Client: What stands out at this site on the urea ABC transporter from Klebsiella pneumoniae?

Consultant: An arginine on a strand, flanked by another arginine and a histidine, with helices nearby. All the structures and binding effects we discuss are computed, not measured.

Client: The target sequence is: MQTIDIGILLSTEGTYSHLANSTLLGARHALEEINADPAYPFQLRARHINPAGELAAYSEAVSTFIAHGIRHIFGTITSASRKEIIPDLEQHNLLLWYGCPYEGFESCEQVVYLGGCPNQTLLPLLRLALDMFGIAPG

The starting nanobody, numbered sequentially rather than by an antibody scheme, is: EVKLVESGGGLVQPGGSLRLSCAASGSISSFDSMGWYRQTPGKQRDLVADIYRDGDIKYGDSVKGRFTISRDNTKNTVYLQMNSLKPEDTAVYYCYGFKFLEGSYWGQGTQVTVSS

Backbone model:
């Protein structure tokens, strides 16, 4: 059974803390649902980091995810936090699965723009990521 | 609420060994993973070793083959056996634990110095 490590990068302190906490709860339910489904030949294991609204802490979090072998990151919320990590995503060939609305003028190969409410979209995002990279359920 | 206390640091010659211990004030089986990070002045903390609830282990590239992480759930303690130590292993070593939804818990750190 293959284990796939993913990162969740959301500030659970500050202006969007309610949305971030709701999204983390949704992530737990999504992970449990996927991990209980025998059609998937893998198990998901998530690590979340709270940058507490500090932009520099977002870059530090990406470095931590890299150290744990994480290549798929789900988050962020604000445009500033997303833009802060784009250089790291490009340099290390990581994917950010971004579920919040964005301004529409950014194009980065490492960002998947889904344009939804993160607390209701994490499971579809996980399934889409798995399908796009050929790790499909049976 | 859970307190992590490191011990076992010190001064050692290159090629030597040390064993670090991290005692938890509560059950370590409640963590999704536990492990060790290290930090030199002016740098970010680097992963040394991480052990997951299911027994899976990850090591930082620079320590693979030289360091071994283990745990004893009955003593609520995580260990780091450090062999073949090099001067570049000099750092403050932090015990850490991770729980999903709660985040990370950190110890106070213990200094390891590898010098002739």
């Amino acid at each position: 059974m293959q284990t796939i490590d993913i990162g969740i990068l959301l500030s659970t302190e500050g202006t969007y803390s309610h949305l971030a906490n709701s999204t983390l709860l949704g992530a737990r339910h999504a992970l449990e649902e996927i991990n209980a489904d025998p059609a998937y030949p893998f198990q998901l294991r998530a690590r979340h980091i709270n940058p507490a609204g500090e932009l520099a802490a977002y870059s530090e979090a990406v470095s931590t995810f890299i150290a744990h072998g994480i290549r798929h990151i789900f988050g962020t919320i604000t445009s500033a936090s997303r833009k802060e990590i784009i250089p790291d995503l490009e340099q290390h060939n990581l994917l950010l699965w971004y579920g919040c609305p964005y301004e529409g003028f950014e194009s980065c190969e490492q960002v998947v723009y889904l344009g939804g409410c993160p607390n209701q979209t994490l499971l579809p995002l996980l399934r889409l990521a798995l399908d796009m990279f050929g790790i499909a359920p049976g | 609420e859970v307190k992590l206390v490191e011990s076992g640091g010190g001064l050692v010659q290159p090629g030597g060994s040390l064993r670090l211990s991290c005692a938890a004030s509560g059950s370590i089986s409640s963590f999704d993973s536990m492990g060790w990070y290290r930090q030199t002045p002016g740098k970010q903390r680097d992963l040394v070793a991480d052990i997951y609830r299911d027994g899976d282990i990850k090591y930082g590239d620079s320590v693979k083959g030289r360091f071994t992480i283990s745990r004893d759930n009955t003593k609520n303690t995580v260990y780091l056996q450090m062999n073949s130590l090099k001067p570049e292993d000099t750092a403050v070593y932090y015990c850490y634990g991770f729980k999903f939804l709660e985040g990370s818990y950190w110890g106070q750190g213990t200094q390891v110095t590898v010098s002739s």

How do they meet?

Consultant: That arginine, Arg47, touches the binder's Ser33, Asp50 and Phe98. CDR2 surrounds target Arg45, the framework meets target His68, and CDR3 lies against a largely hydrophobic patch.

Client: What about mutating the binder's tyrosine 52 to glycine and leucine 101 to alanine?

Consultant: Predicted binding is much weaker. Tyr52 rests against target Arg45, and Leu101 against target Leu24, Leu25 and Arg28. Trimming both plausibly removes too much surface, though the mutant has no reliable placement to inspect.

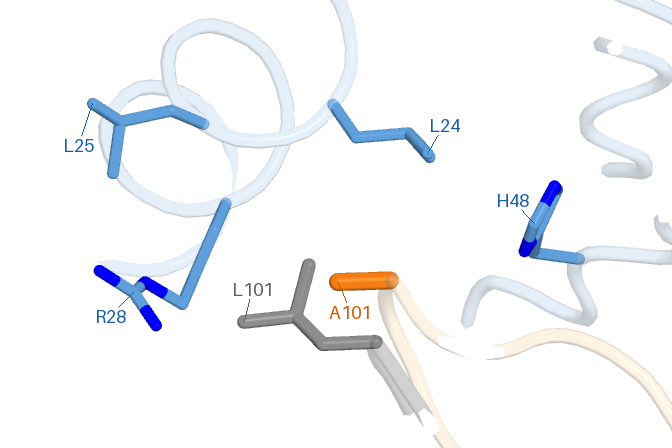
Leucine 101 to alanine near target Leu24, Leu25, Arg28 and His48, with the old side chain gray, the new orange and target residues blue. In every panel, a dashed line is a polar contact in that particular model; the text goes by what most predictions agree on, which may be fewer bonds.

Client: Serine 33 to tyrosine, with lysine 58 to arginine?

Consultant: That mutant is predicted to bind far more weakly. Ser33 hydrogen-bonds to target Arg47, and Lys58 forms a salt bridge with target Asp5. Larger replacements may crowd these spots, but their contacts are uncertain.

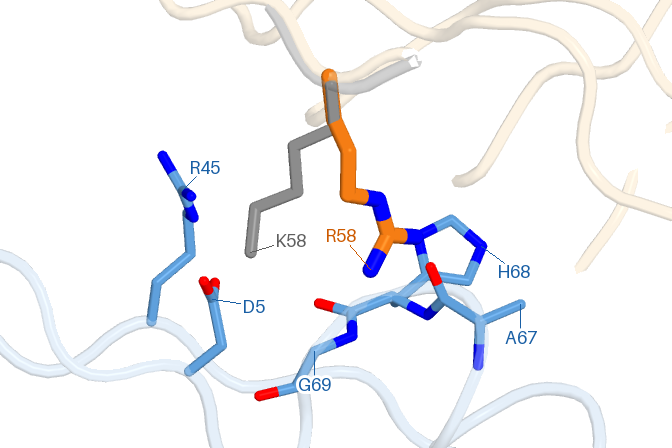
Lysine 58 to arginine, overlaid on the earlier pose, near target Asp5, Arg45 and His68.

Client: Tyrosine 52 to tryptophan, with leucine 101 to alanine?

Consultant: Predicted binding is essentially unchanged. Tryptophan still covers target Arg45, while alanine only grazes target Leu24 and Arg28, and some contacts elsewhere disappear. Since the glycine mutant shares this alanine, the comparison suggests that a ring at 52 matters.

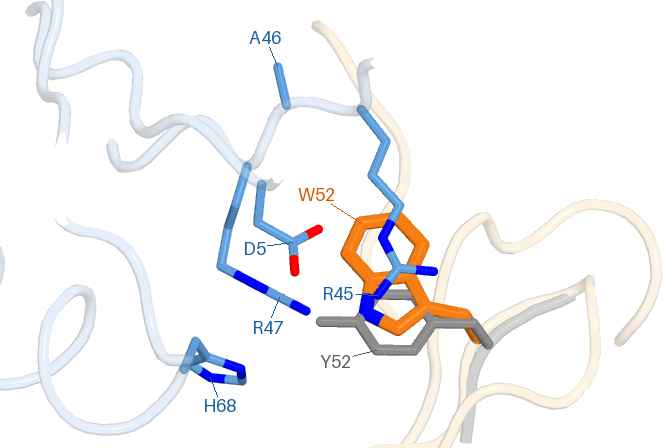
Tyrosine 52 to tryptophan beside target Arg45 and Arg47.

Client: Aspartate 54 to glutamine and leucine 101 to arginine?

Consultant: Predicted binding is sharply reduced. No dependable pose emerges, but the pair removes a charge partner of target Arg45 and may set a positive charge against target Arg28.

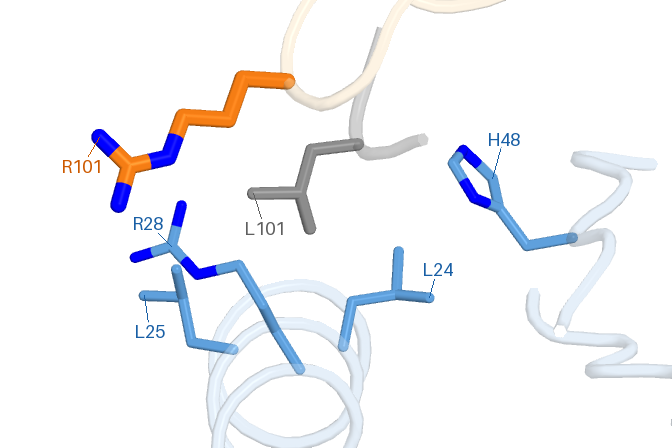
Leucine 101 to arginine, overlaid on the earlier pose, near target Leu24 and Arg28.

Client: Serine 30 to isoleucine and phenylalanine 98 to tyrosine?

Consultant: Predicted binding is improved, making this the running best. Tyr98 keeps the ring against target Arg47 and adds a hydrogen bond to the target's His48 backbone, while Leu101 loses its own bond to His48. Neither residue at 30 makes steady contact, so tyrosine is the likelier cause, though it is not isolated.

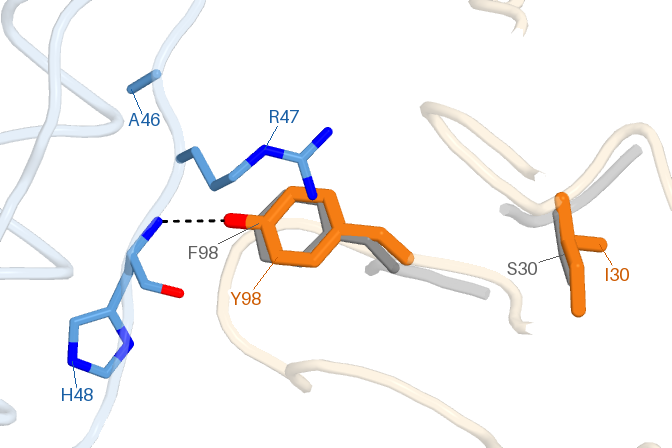
Phenylalanine 98 to tyrosine and serine 30 to isoleucine, with target Arg47 and His48.

Client: On that background, lysine 58 to leucine and phenylalanine 100 to proline?

Consultant: Predicted binding is far weaker. Phe100 nestles among target Ile8, Leu24, Arg28, Leu31, Ala46 and His48, whereas proline holds no lasting contact. Leu58 touches target His68 but cannot pair with Asp5, and the binder shifts.

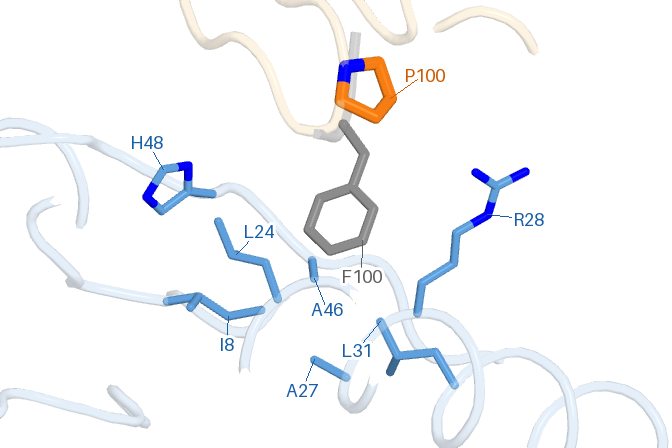
Phenylalanine 100 to proline among target Ile8, Leu24, Arg28 and Leu31.

Client: Tyrosine 52 to glutamine and tyrosine 98 to glutamate?

Consultant: This pair is predicted to bind much more weakly, with no clear docking position. It removes the rings lying against target Arg45 and Arg47, and flexible polar chains are probably poor substitutes.

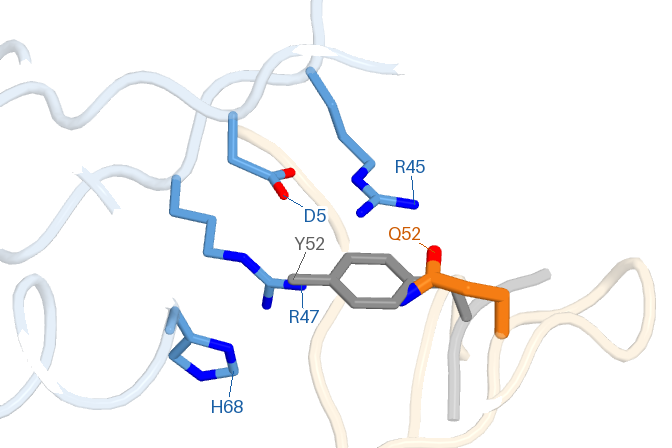
Tyrosine 52 to glutamine near target Arg45 and Arg47.

Client: Serine 33 to glycine and tyrosine 96 to tryptophan?

Consultant: Predicted binding is greatly reduced. Glycine lacks the hydroxyl that bonds to target Arg47. Tyr96 only brushes target Arg47 and His68, and the modelled complex is too uncertain to show whether tryptophan fits.

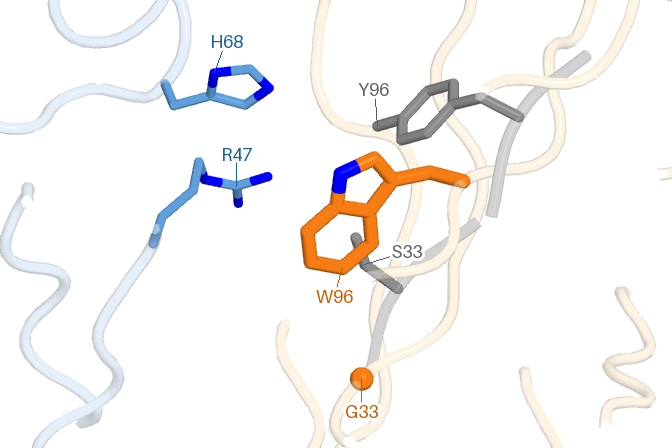
Tyrosine 96 to tryptophan and serine 33 to glycine near target Arg47 and His68.

Client: Tyrosine 52 to tryptophan, with lysine 58 to arginine?

Consultant: Predicted binding is much weaker, and the placement is unreliable. Tryptophan is tolerated in an earlier mutant, so suspicion falls on Arg58, near the like-charged target Arg45, or on the two bulky residues together.

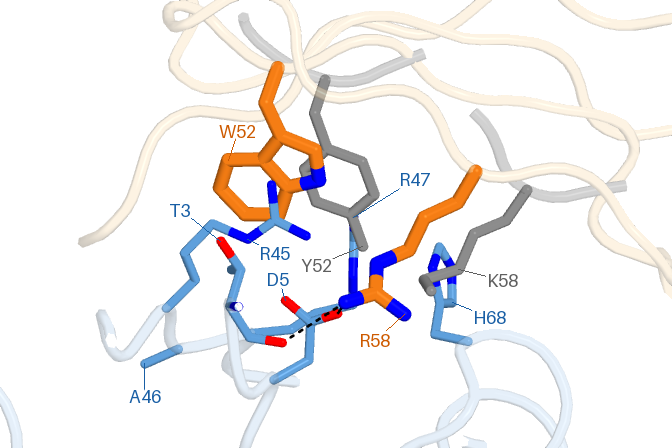
Lysine 58 to arginine and tyrosine 52 to tryptophan near target Asp5 and Arg45.

Client: Serine 33 to phenylalanine and lysine 58 to threonine?

Consultant: The mutant is predicted to bind far more weakly. Phe33 leans on target Arg47 without hydrogen-bonding, and Thr58 touches target His68 but gives up the Asp5 salt bridge. Tyr98 loses its contacts with Arg47 and the His48 backbone, and new bonds elsewhere apparently fail to compensate.

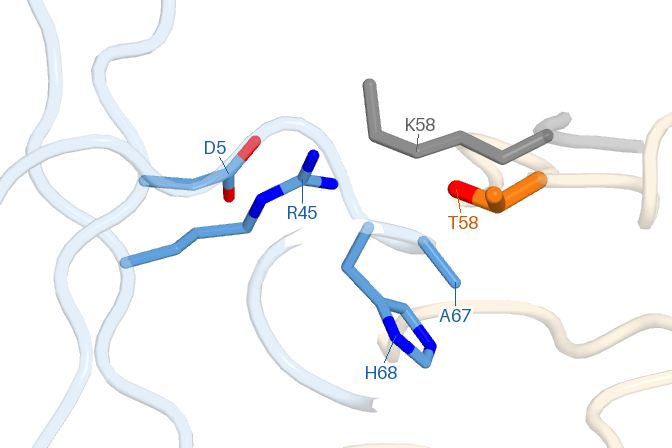
Lysine 58 to threonine near target Asp5, Arg45 and His68.

Client: Aspartate 50 to threonine and tyrosine 52 to leucine?

Consultant: Predicted binding is heavily reduced. Asp50 bonds to target Arg47 and His68, and Tyr52 covers Arg45. With no trustworthy structure, the two mutations' effects cannot be separated.

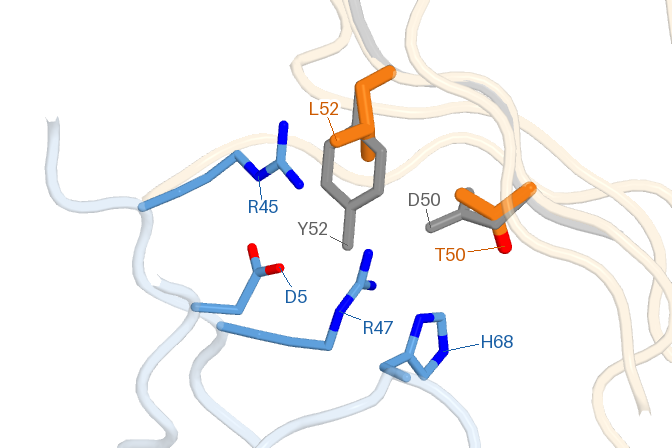
Tyrosine 52 to leucine and aspartate 50 to threonine, overlaid on the earlier pose, near target Arg45, Arg47 and His68.

Client: Aspartate 50 to glycine and tyrosine 96 to arginine?

Consultant: Again, predicted binding is far weaker. The pose is unresolved, but removing an acid while adding a positive charge near target Arg47 could cause repulsion.

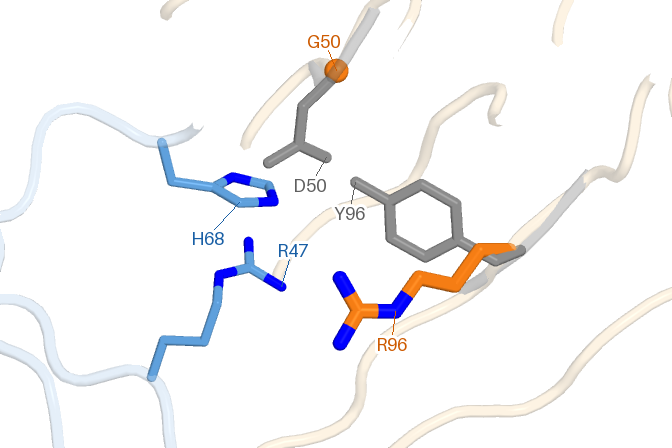
Tyrosine 96 to arginine and aspartate 50 to glycine, overlaid on the earlier pose, near target Arg47 and His68.

Client: Aspartate 56 to tryptophan and leucine 101 to aspartate?

Consultant: These leave predicted binding much weaker, without a settled arrangement. Tryptophan cannot keep the salt bridge to target Arg45, and a charge may be unwelcome beside target Leu24.

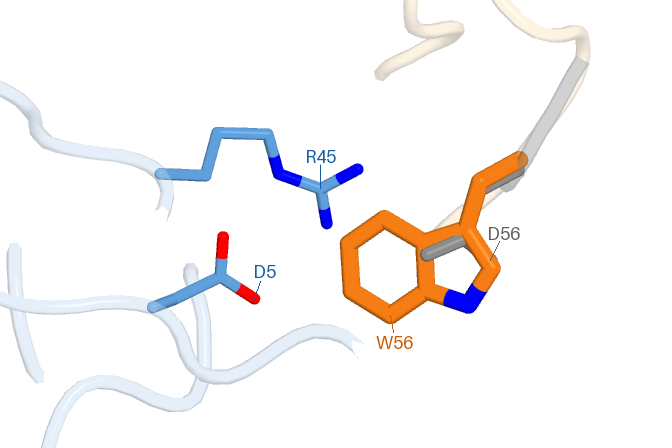
Aspartate 56 to tryptophan, overlaid on the earlier pose, near target Asp5 and Arg45.

Client: Tyrosine 98 to serine and phenylalanine 100 to isoleucine?

Consultant: Predicted binding is steeply reduced. The new contacts are unknown, but serine is probably too short to reach the target's His48 backbone, and isoleucine may underfill the hydrophobic patch.

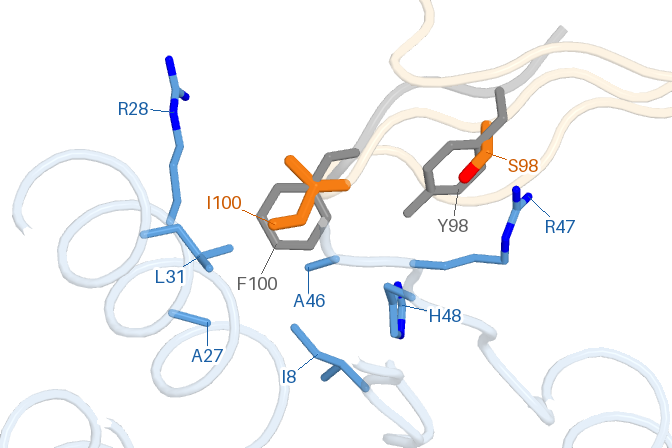
Phenylalanine 100 to isoleucine and tyrosine 98 to serine near target Ile8, Leu31, Arg47 and His48.

Client: Tyrosine 52 to phenylalanine and tyrosine 98 to asparagine?

Consultant: This mutant is predicted to bind much more weakly and docks ambiguously. Phenylalanine retains a ring for target Arg45, so losing the ring against Arg47 seems the bigger change, though the missing hydroxyl at 52 could matter.

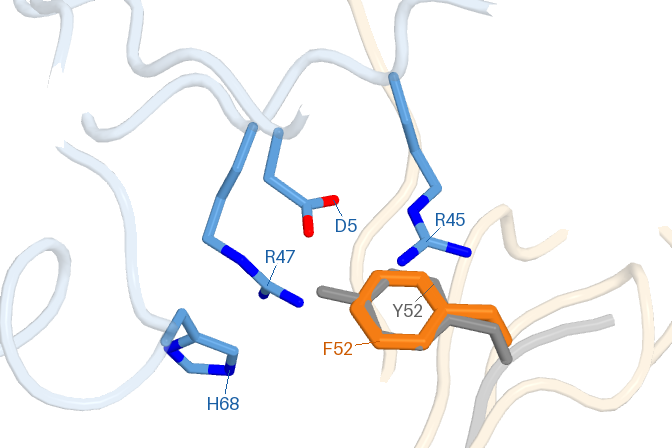
Tyrosine 52 to phenylalanine near target Arg45 and His68.

Client: Tyrosine 52 to isoleucine and tyrosine 98 to glutamine?

Consultant: Predicted binding is far weaker, with no convincing fit. Neither replacement offers target Arg45 or Arg47 the flat aromatic face that suits an arginine's charged end.

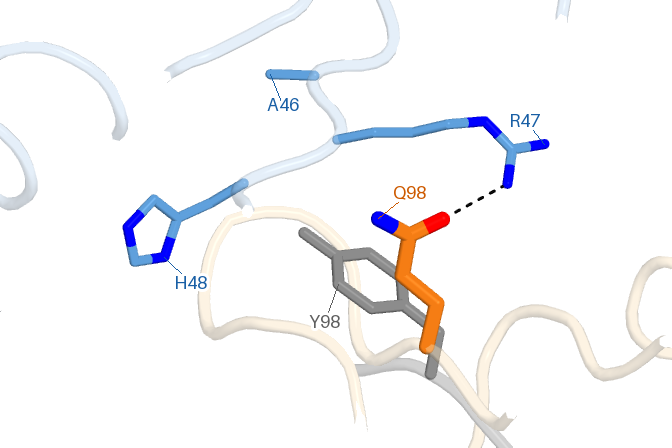
Tyrosine 98 to glutamine near target Arg47 and His48.

Client: Serine 33 to aspartate and glutamate 102 to serine?

Consultant: Predicted binding is stronger, and both mutations join the running best. At 33, the hydrogen bond to target Arg47 becomes a salt bridge, the likely source of the gain, since position 102 has no steady contact before or after. Lys58 loses its bridge to target Asp5, so that pairing looks dispensable.

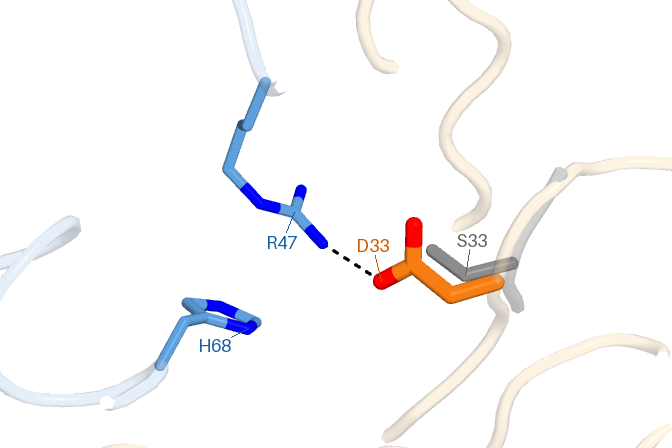
Serine 33 to aspartate near target Arg47 and His68.

Client: Serine 29 to alanine and aspartate 50 to alanine?

Consultant: The pair is predicted to bind more tightly and is kept. With Asp33 present, Asp50 no longer bridges to target Arg47, which may make it expendable. Ala50 gives up the hydrogen bond to target His68, but Tyr52 forms one, while Asp54 bonds to target Thr3 and Lys58 meets target Gly69. Position 29 stays without steady contact, though its contribution cannot be excluded.

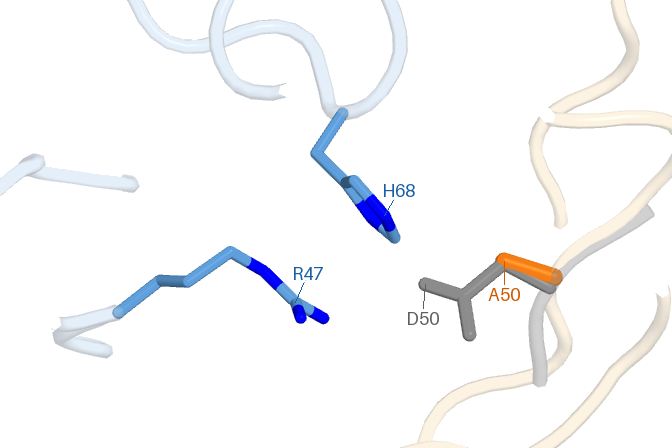
Aspartate 50 to alanine near target Arg47 and His68.

Client: Which design is best overall?

Consultant: That one, with a confidently modelled interface and far stronger predicted binding than the start. It carries Ala29, Ile30, Asp33, Ala50, Tyr98 and Ser102.

Its sequence is: EVKLVESGGGLVQPGGSLRLSCAASGSIAIFDDMGWYRQTPGKQRDLVAAIYRDGDIKYGDSVKGRFTISRDNTKNTVYLQMNSLKPEDTAVYYCYGYKFLSGSYWGQGTQVTVSS

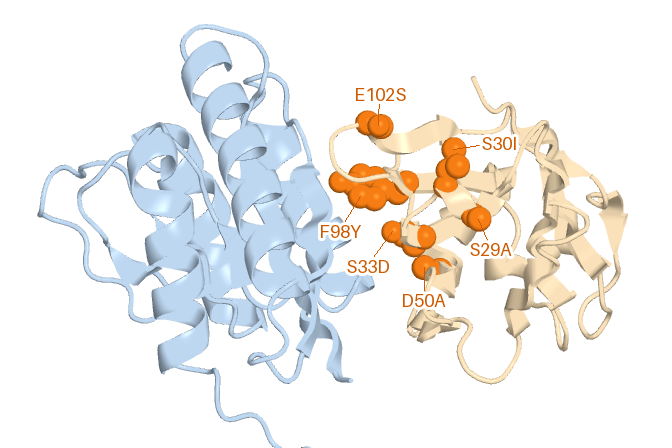
The final complex, with the target pale blue, the binder pale orange and side chains differing from the start as orange spheres.

Client: So what does this target want?

Consultant: The predictions favor pairing each strand arginine with acid and an aromatic ring: binder Asp33 and Tyr98 for target Arg47, and binder Asp54, Asp56 and Tyr52 for target Arg45. They favor Phe100 in the hydrophobic patch, Leu101 beside it, and Tyr37 and Tyr52 hydrogen-bonding to target His68. Position 50 can be small once 33 is acidic.

They disfavor removing the rings at 52, 98 or 100, adding bulk at 33, replacing Lys58, or putting charge at 96 or 101. Because the mutations come in pairs, each warning about a single position remains an inference.